The site on this putative quinol monooxygenase from Alphaproteobacteria posed a mixed chemical problem: a largely helical surface set hydrophobic side chains beside glutamates and glutamines. A binder had to cover the former without burying the latter unpartnered.

Target sequence: MTQRDQLTAAEIRLIAIVQAKPGHEEAVADILKGAVELSRNEEGCLEYSLHRDREAAGRFVFIECWANADALAAHEQTAHFLHLGELLPQHIDGAVDILKLQSLY

Starting minibinder, 76 residues: NLLLSAYYRALQRRIRKMPKYAQKVMQKVVKKVIKDVEKEAKKSGKKLSKKALEKEVQKRLNDFVNFLEHYFGLDQ

All structures and binding effects were computed, and none was measured. The binder met the target through its second and third helices. Each variant was built on the current lead, the best design up to that point, and compared with it.

## Variant 1: positions 25 and 71

Leucine went in place of binder Val25, which touched target Gln77 and Leu82, and phenylalanine in place of Tyr71, which lay against target Glu76, Phe81 and Ile98 and hydrogen-bonded to Glu76. The pair was expected to weaken the complex greatly. No reliable pose emerged, and this variant could not separate the two effects.

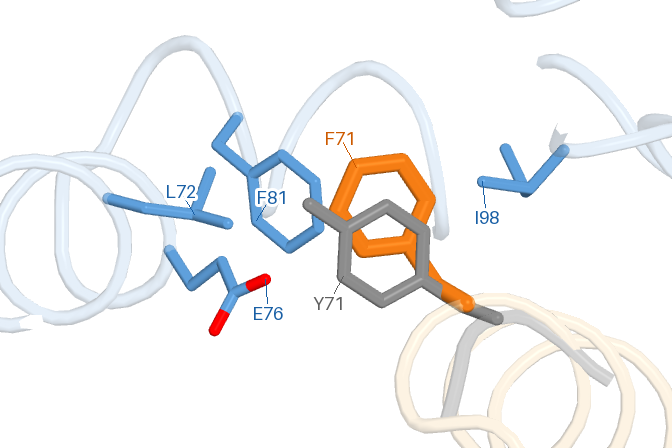
Phenylalanine (orange) in place of Tyr71 (gray), with target Leu72, Glu76, Phe81 and Ile98 (blue). These views use one predicted model apiece and draw its polar contacts as dashes; some don't hold up in repeat predictions, and the text doesn't count them.

## Variant 2: position 71

Phenylalanine in place of binder Tyr71 was tried alone, removing only the hydroxyl that bonded to target Glu76. Predicted binding was far weaker than the current lead's, again without a dependable pose. The starting interface probably relied on that hydrogen bond.

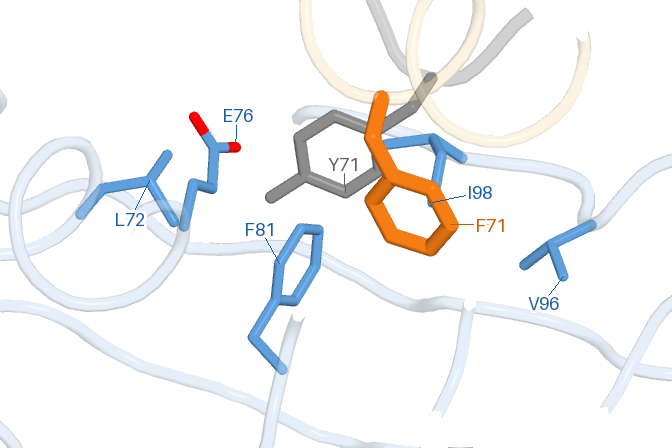
Phenylalanine in place of Tyr71, with target Glu76, Phe81 and Ile98.

## Variant 3: position 64

Leucine went in place of binder Phe64, which rested on target Leu82 and Gly85. In the model, this variant engaged the target much more strongly, and it became the current lead. Leu64 touched Gly85 and Glu86, and binder Leu68 reached target Phe81 and Leu82, although binder Val25, Val29 and Phe67 lost some packing. The smaller side chain may have let the third helix seat better.

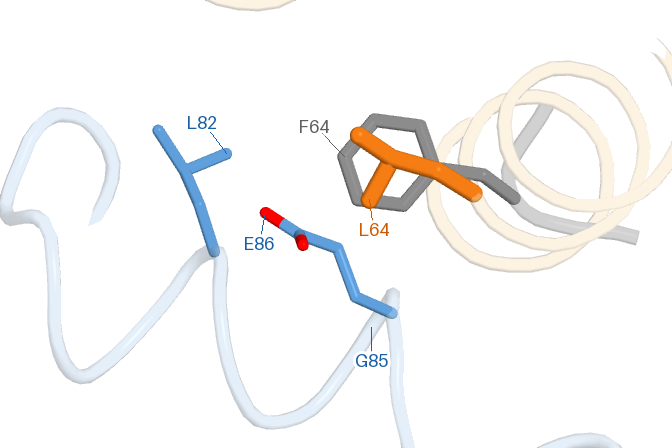
Leucine in place of Phe64, with target Leu82, Gly85 and Glu86.

## Variant 4: position 63

Asparagine went in place of binder Asp63, a neighbor of target Pro89. This was expected to weaken the complex, and it was dropped. Asn63 still touched Pro89, and binder Leu64 and Phe67 gained hydrophobic packing, so the contacts did not explain the loss.

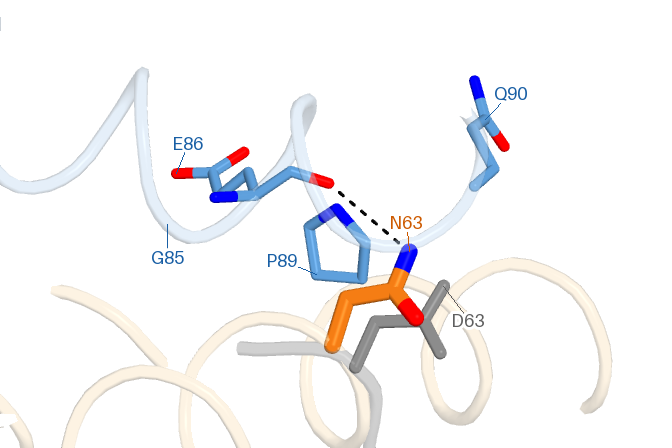
Asparagine in place of Asp63, with target Glu86, Pro89 and Gln90.

## Variant 5: positions 25 and 67

Threonine went in place of binder Val25, which touched target Leu82, and serine in place of Phe67, which covered target Gly85 and Val96. The prediction was far weaker binding, with no trustworthy pose. Losing a large ring over the exposed backbone at Gly85 was a plausible cause, but neither substitution was tested alone.

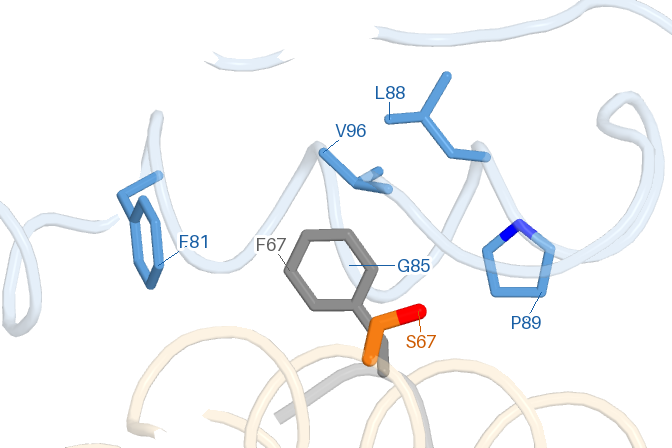
Serine in place of Phe67, laid onto the earlier design's pose, with target Phe81, Gly85 and Val96.

## Variant 6: positions 21 and 70

Lysine went in place of binder Tyr21, which touched target Ala73, Glu76 and Gln77 and hydrogen-bonded to Glu76. Glutamine went in place of His70, which touched target Ala95 and bonded to the Val96 backbone. The modelled variant engaged the target far less strongly. Lys21 kept only Gln77 and Gln70 only Ala95, and either lost hydrogen bond could have contributed.

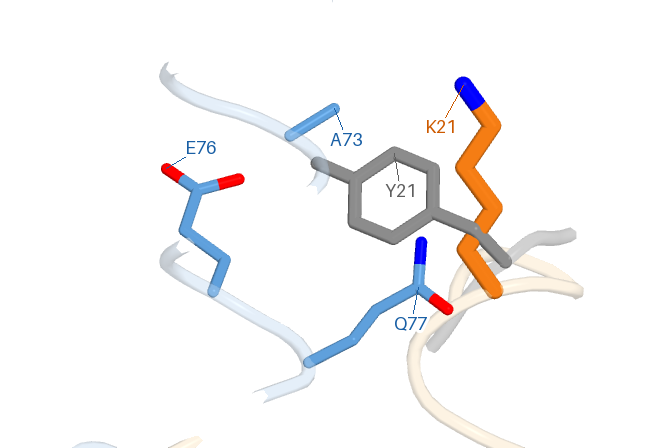
Lysine in place of Tyr21, with target Ala73, Glu76 and Gln77.

## Variant 7: position 21

Arginine was tried in place of binder Tyr21, the residue against target Ala73, Glu76 and Gln77. It was expected to weaken the complex severely. The pose shifted, leaving Arg21 near the like charge of target Lys100, while binder Val25 and Leu68 left target Leu82. Tyrosine had apparently helped hold this lead in position.

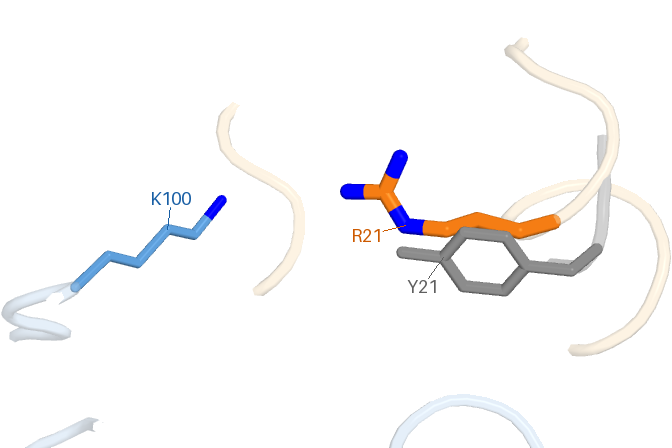
Arginine in place of Tyr21 near target Lys100, with the old binder laid onto the new pose.

## Variant 8: positions 29 and 63

Histidine went in place of binder Val29, which only grazed target Leu82 and Glu86, and asparagine in place of Asp63, beside target Pro89. Predicted binding was stronger, and both substitutions entered the current lead. His29 lay against Leu82 and hydrogen-bonded to Glu86, while Asn63 bonded to the Glu86 backbone. Since Asn63 alone had been unfavorable, histidine seemed to make the difference, perhaps by serving both a hydrophobic and an acidic neighbor, though it was never tested without Asn63.

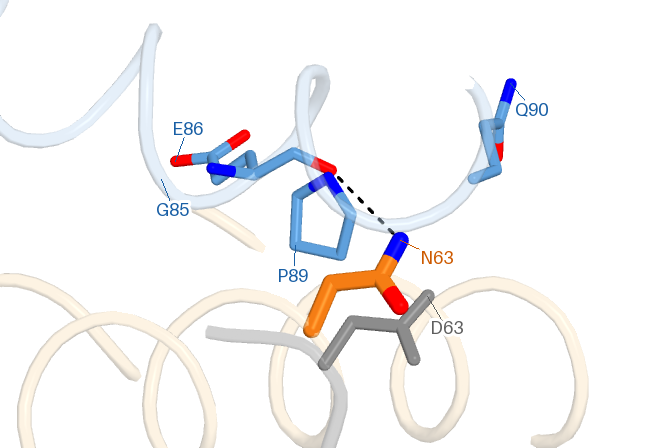
Asparagine in place of Asp63, with target Gly85, Glu86 and Pro89.

## Variant 9: position 21

Arginine again went in place of binder Tyr21, which now touched target Ala73 and Gln77 and bonded to Glu76. In the model, this variant engaged the target less strongly than the current lead. Arg21 kept the packing but formed a salt bridge with target Asp70, which apparently did not make up for losing Glu76.

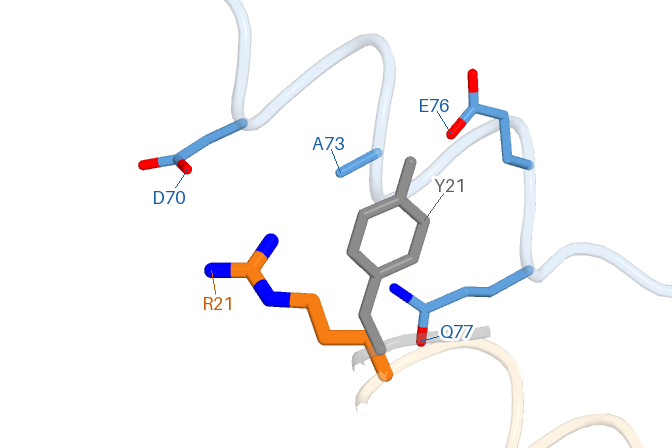
Arginine in place of Tyr21, with target Asp70, Ala73, Glu76 and Gln77.

## Variant 10: positions 70 and 71

Valines went in place of binder His70 and Tyr71, which hydrogen-bonded to the target's Val96 backbone and Glu76, respectively. The pair was expected to leave the complex about as strong, and the lead stood. Val70 touched only target Ala95 and Val71 only Phe81, while binder Lys59 gained a bond to target Gln90. Given variant 2, the tolerance was surprising; the bonds added around Glu86 may have reduced reliance on Tyr71.

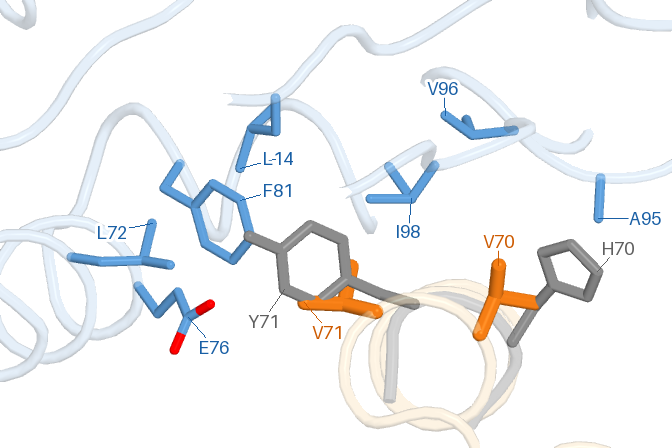
Valines in place of His70 and Tyr71, with target Glu76, Phe81, Ala95 and Val96.

## Variant 11: positions 22 and 70

Methionine went in place of binder Ala22, which had no consistent target contact, and asparagine in place of His70, the partner of target Ala95 and Val96. Stronger binding was predicted, and this became the current lead. Met22 reached target Glu76, Asn70 preserved the bond to the Val96 backbone, and binder Lys59 bonded to target Gln90. Added packing may have helped, but neither substitution could be credited alone.

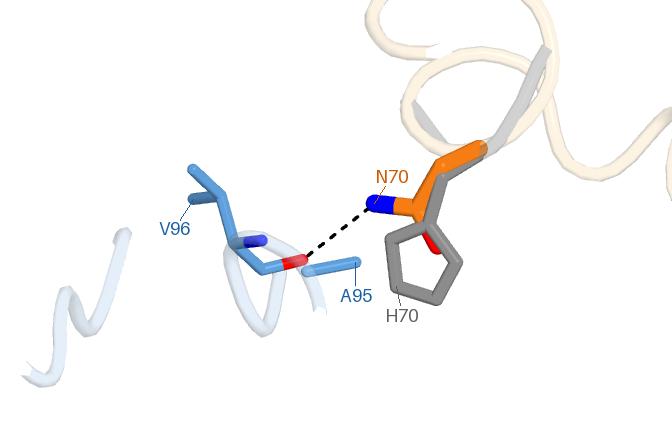
Asparagine in place of His70, with target Ala95 and Val96.

## Variant 12: positions 25 and 66

Proline went in place of binder Val25, against target Gln77, and serine in place of Asn66, which had no lasting target contact. The modelled variant engaged the target about as strongly as the current lead and was not kept. Pro25 still touched Gln77 and Ser66 stayed clear, so little changed locally.

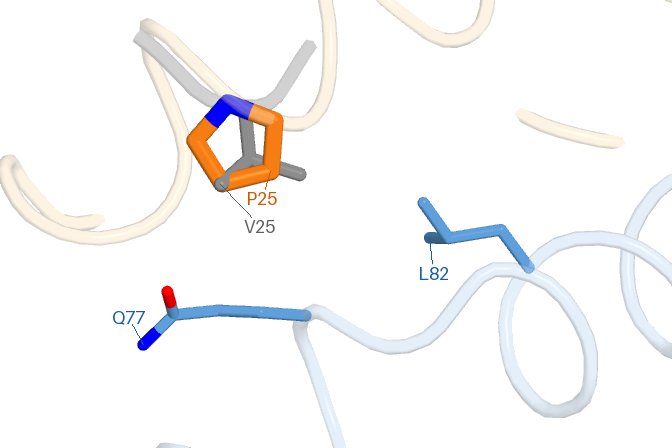
Proline in place of Val25, with target Gln77 and Leu82.

## Variant 13: position 71

Arginine went in place of binder Tyr71, which bonded to target Glu76 and covered Phe81 and Ile98. It was expected to leave the complex's strength roughly unchanged. Arg71 lost Ile98 but kept Phe81 and formed a salt bridge with Glu76. Binder Arg60 also paired with target Glu86, while Asn70 lost its backbone bond; gains and losses seemingly balanced.

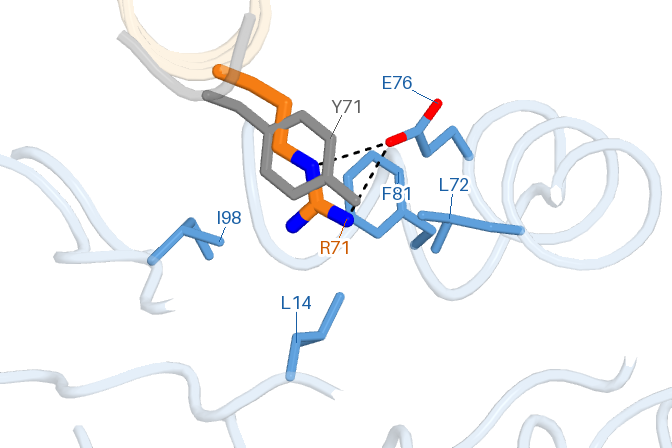
Arginine in place of Tyr71, with target Glu76, Phe81 and Ile98.

## Variant 14: position 21

Arginine in place of binder Tyr21, still bonded to target Glu76, was tried on the newer lead. Predicted binding was on par, and tyrosine stayed. This time arginine formed a salt bridge with Glu76 while touching Ala73 and Gln77. Across its three appearances, it seemed to match tyrosine only when it reached that glutamate.

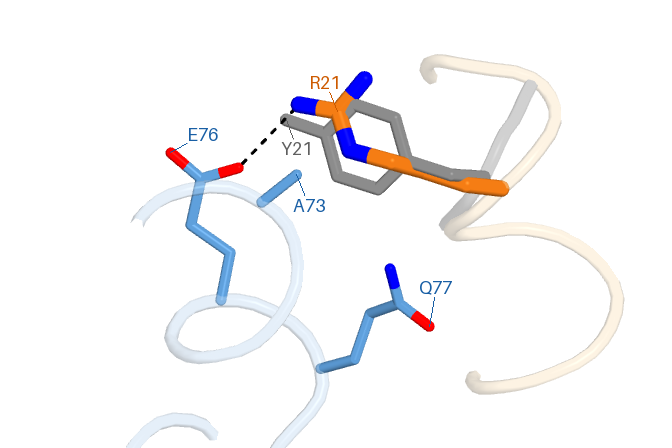
Arginine in place of Tyr21, with target Ala73, Glu76 and Gln77.

## Variant 15: position 25

Proline alone went in place of binder Val25, beside target Gln77. In the model, the variant engaged the target about as strongly as the current lead. Although proline usually strains a helix, its compact ring kept the Gln77 contact, which apparently sufficed.

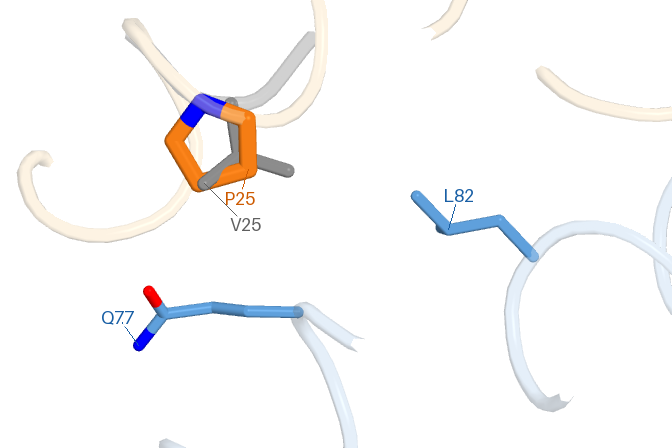
Proline in place of Val25, with target Gln77 and Leu82.

## Variant 16: position 63

Serine went in place of binder Asn63, which touched target Glu86 and Pro89 and bonded to the Glu86 backbone. Little change in the complex's strength was expected, and the lead stood. Ser63 lost Pro89 but bonded to the backbones of both Gly85 and Glu86, plausibly an even trade.

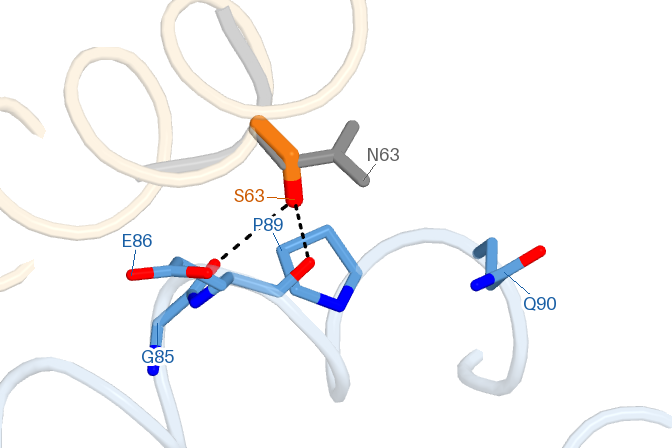
Serine in place of Asn63, with target Gly85, Glu86 and Pro89.

## Variant 17: positions 25 and 43

Proline went in place of binder Val25, next to target Gln77, and glutamate in place of Lys43, which made no regular target contact. Predicted binding was similar to the current lead's. Pro25 retained Gln77, and the charge reversal was probably tolerated because it lay outside the interface.

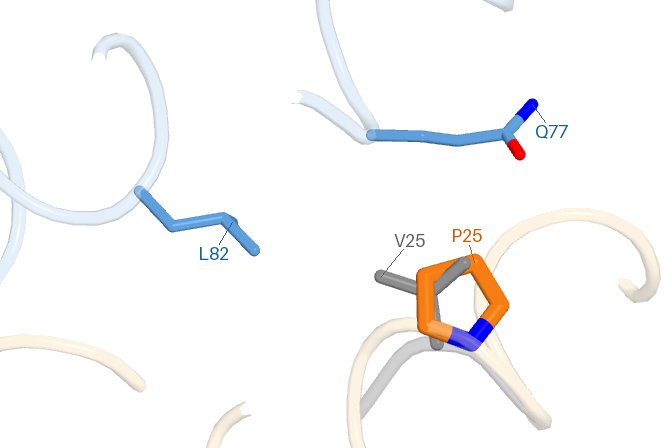
Proline in place of Val25, with target Gln77 and Leu82.

## Variant 18: position 59

Histidine went in place of binder Lys59, which hydrogen-bonded to target Gln90. The modelled variant engaged the target about as strongly as the current lead. His59 scarcely reached Gln90, but binder Asn63 took up a bond to it, suggesting that the lysine was replaceable.

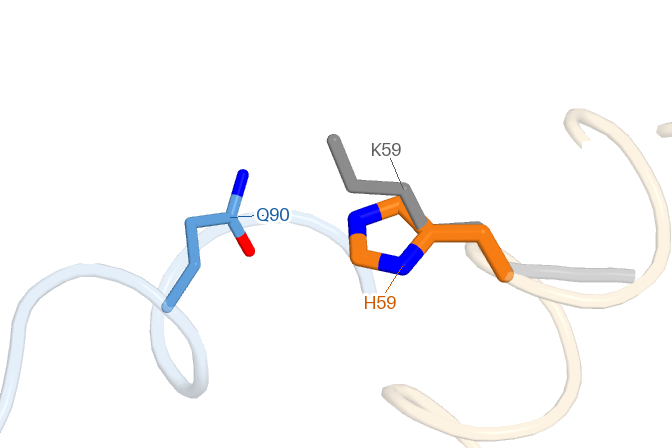
Histidine in place of Lys59, with target Gln90.

## Variant 19: positions 68 and 71

Methionine went in place of binder Leu68, on target Phe81 and Leu82, and arginine in place of Tyr71, on target Glu76, Phe81 and Ile98. The pair was expected to leave the complex about as strong and was not kept. Met68 preserved leucine's contacts and Arg71 again paired with Glu76. A salt bridge from binder Arg60 to target Glu86 may have offset the contacts lost at target Val96 and Ile98.

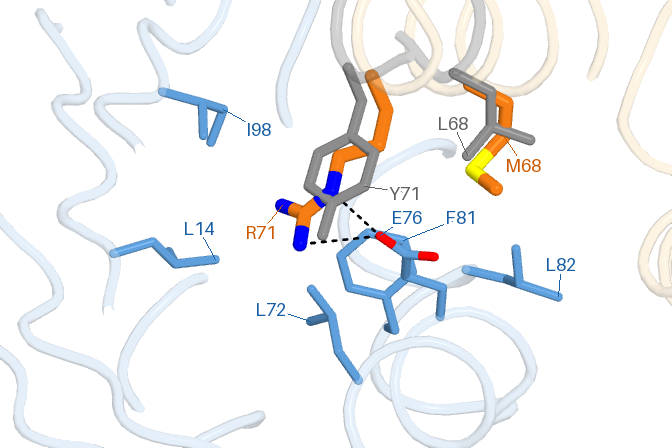
Methionine in place of Leu68 and arginine in place of Tyr71, with target Glu76, Phe81, Leu82 and Ile98.

## What the predictions favored

The best design was variant 11, carrying Met22, His29, Asn63, Leu64 and Asn70. It had a confidently modelled interface and far stronger predicted binding than the start.

Final sequence: NLLLSAYYRALQRRIRKMPKYMQKVMQKHVKKVIKDVEKEAKKSGKKLSKKALEKEVQKRLNNLVNFLENYFGLDQ

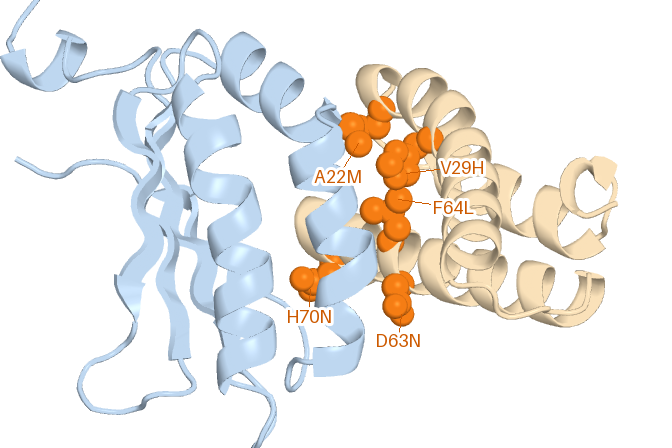
The final complex, with the target pale blue, the binder pale orange and side chains differing from the start as orange spheres.

The predictions favored a hydrophobic center on target Phe81, Leu82, Gly85 and Val96, supplied by binder Leu64, Phe67 and Leu68. Leucine was preferred to phenylalanine at 64, and methionine was tolerated at 68.

Around that center, they favored polar partners. Binder Tyr21 and Tyr71 bonded to target Glu76, with Met22 packed alongside, and arginine matched either tyrosine in the final lead when it reached that glutamate. Binder His29 bonded to target Glu86, while asparagine or serine at 63 and asparagine at 70 met the target backbone. Binder positions 25, 43, 59 and 66 accepted the substitutions tried late.

The changes to avoid were replacing Tyr21 with a residue that missed target Glu76, removing the Tyr71 hydroxyl from an interface with few other hydrogen bonds, and possibly shrinking Phe67. Because the same substitution could fare differently on different leads, each preference needed rechecking as the interface changed.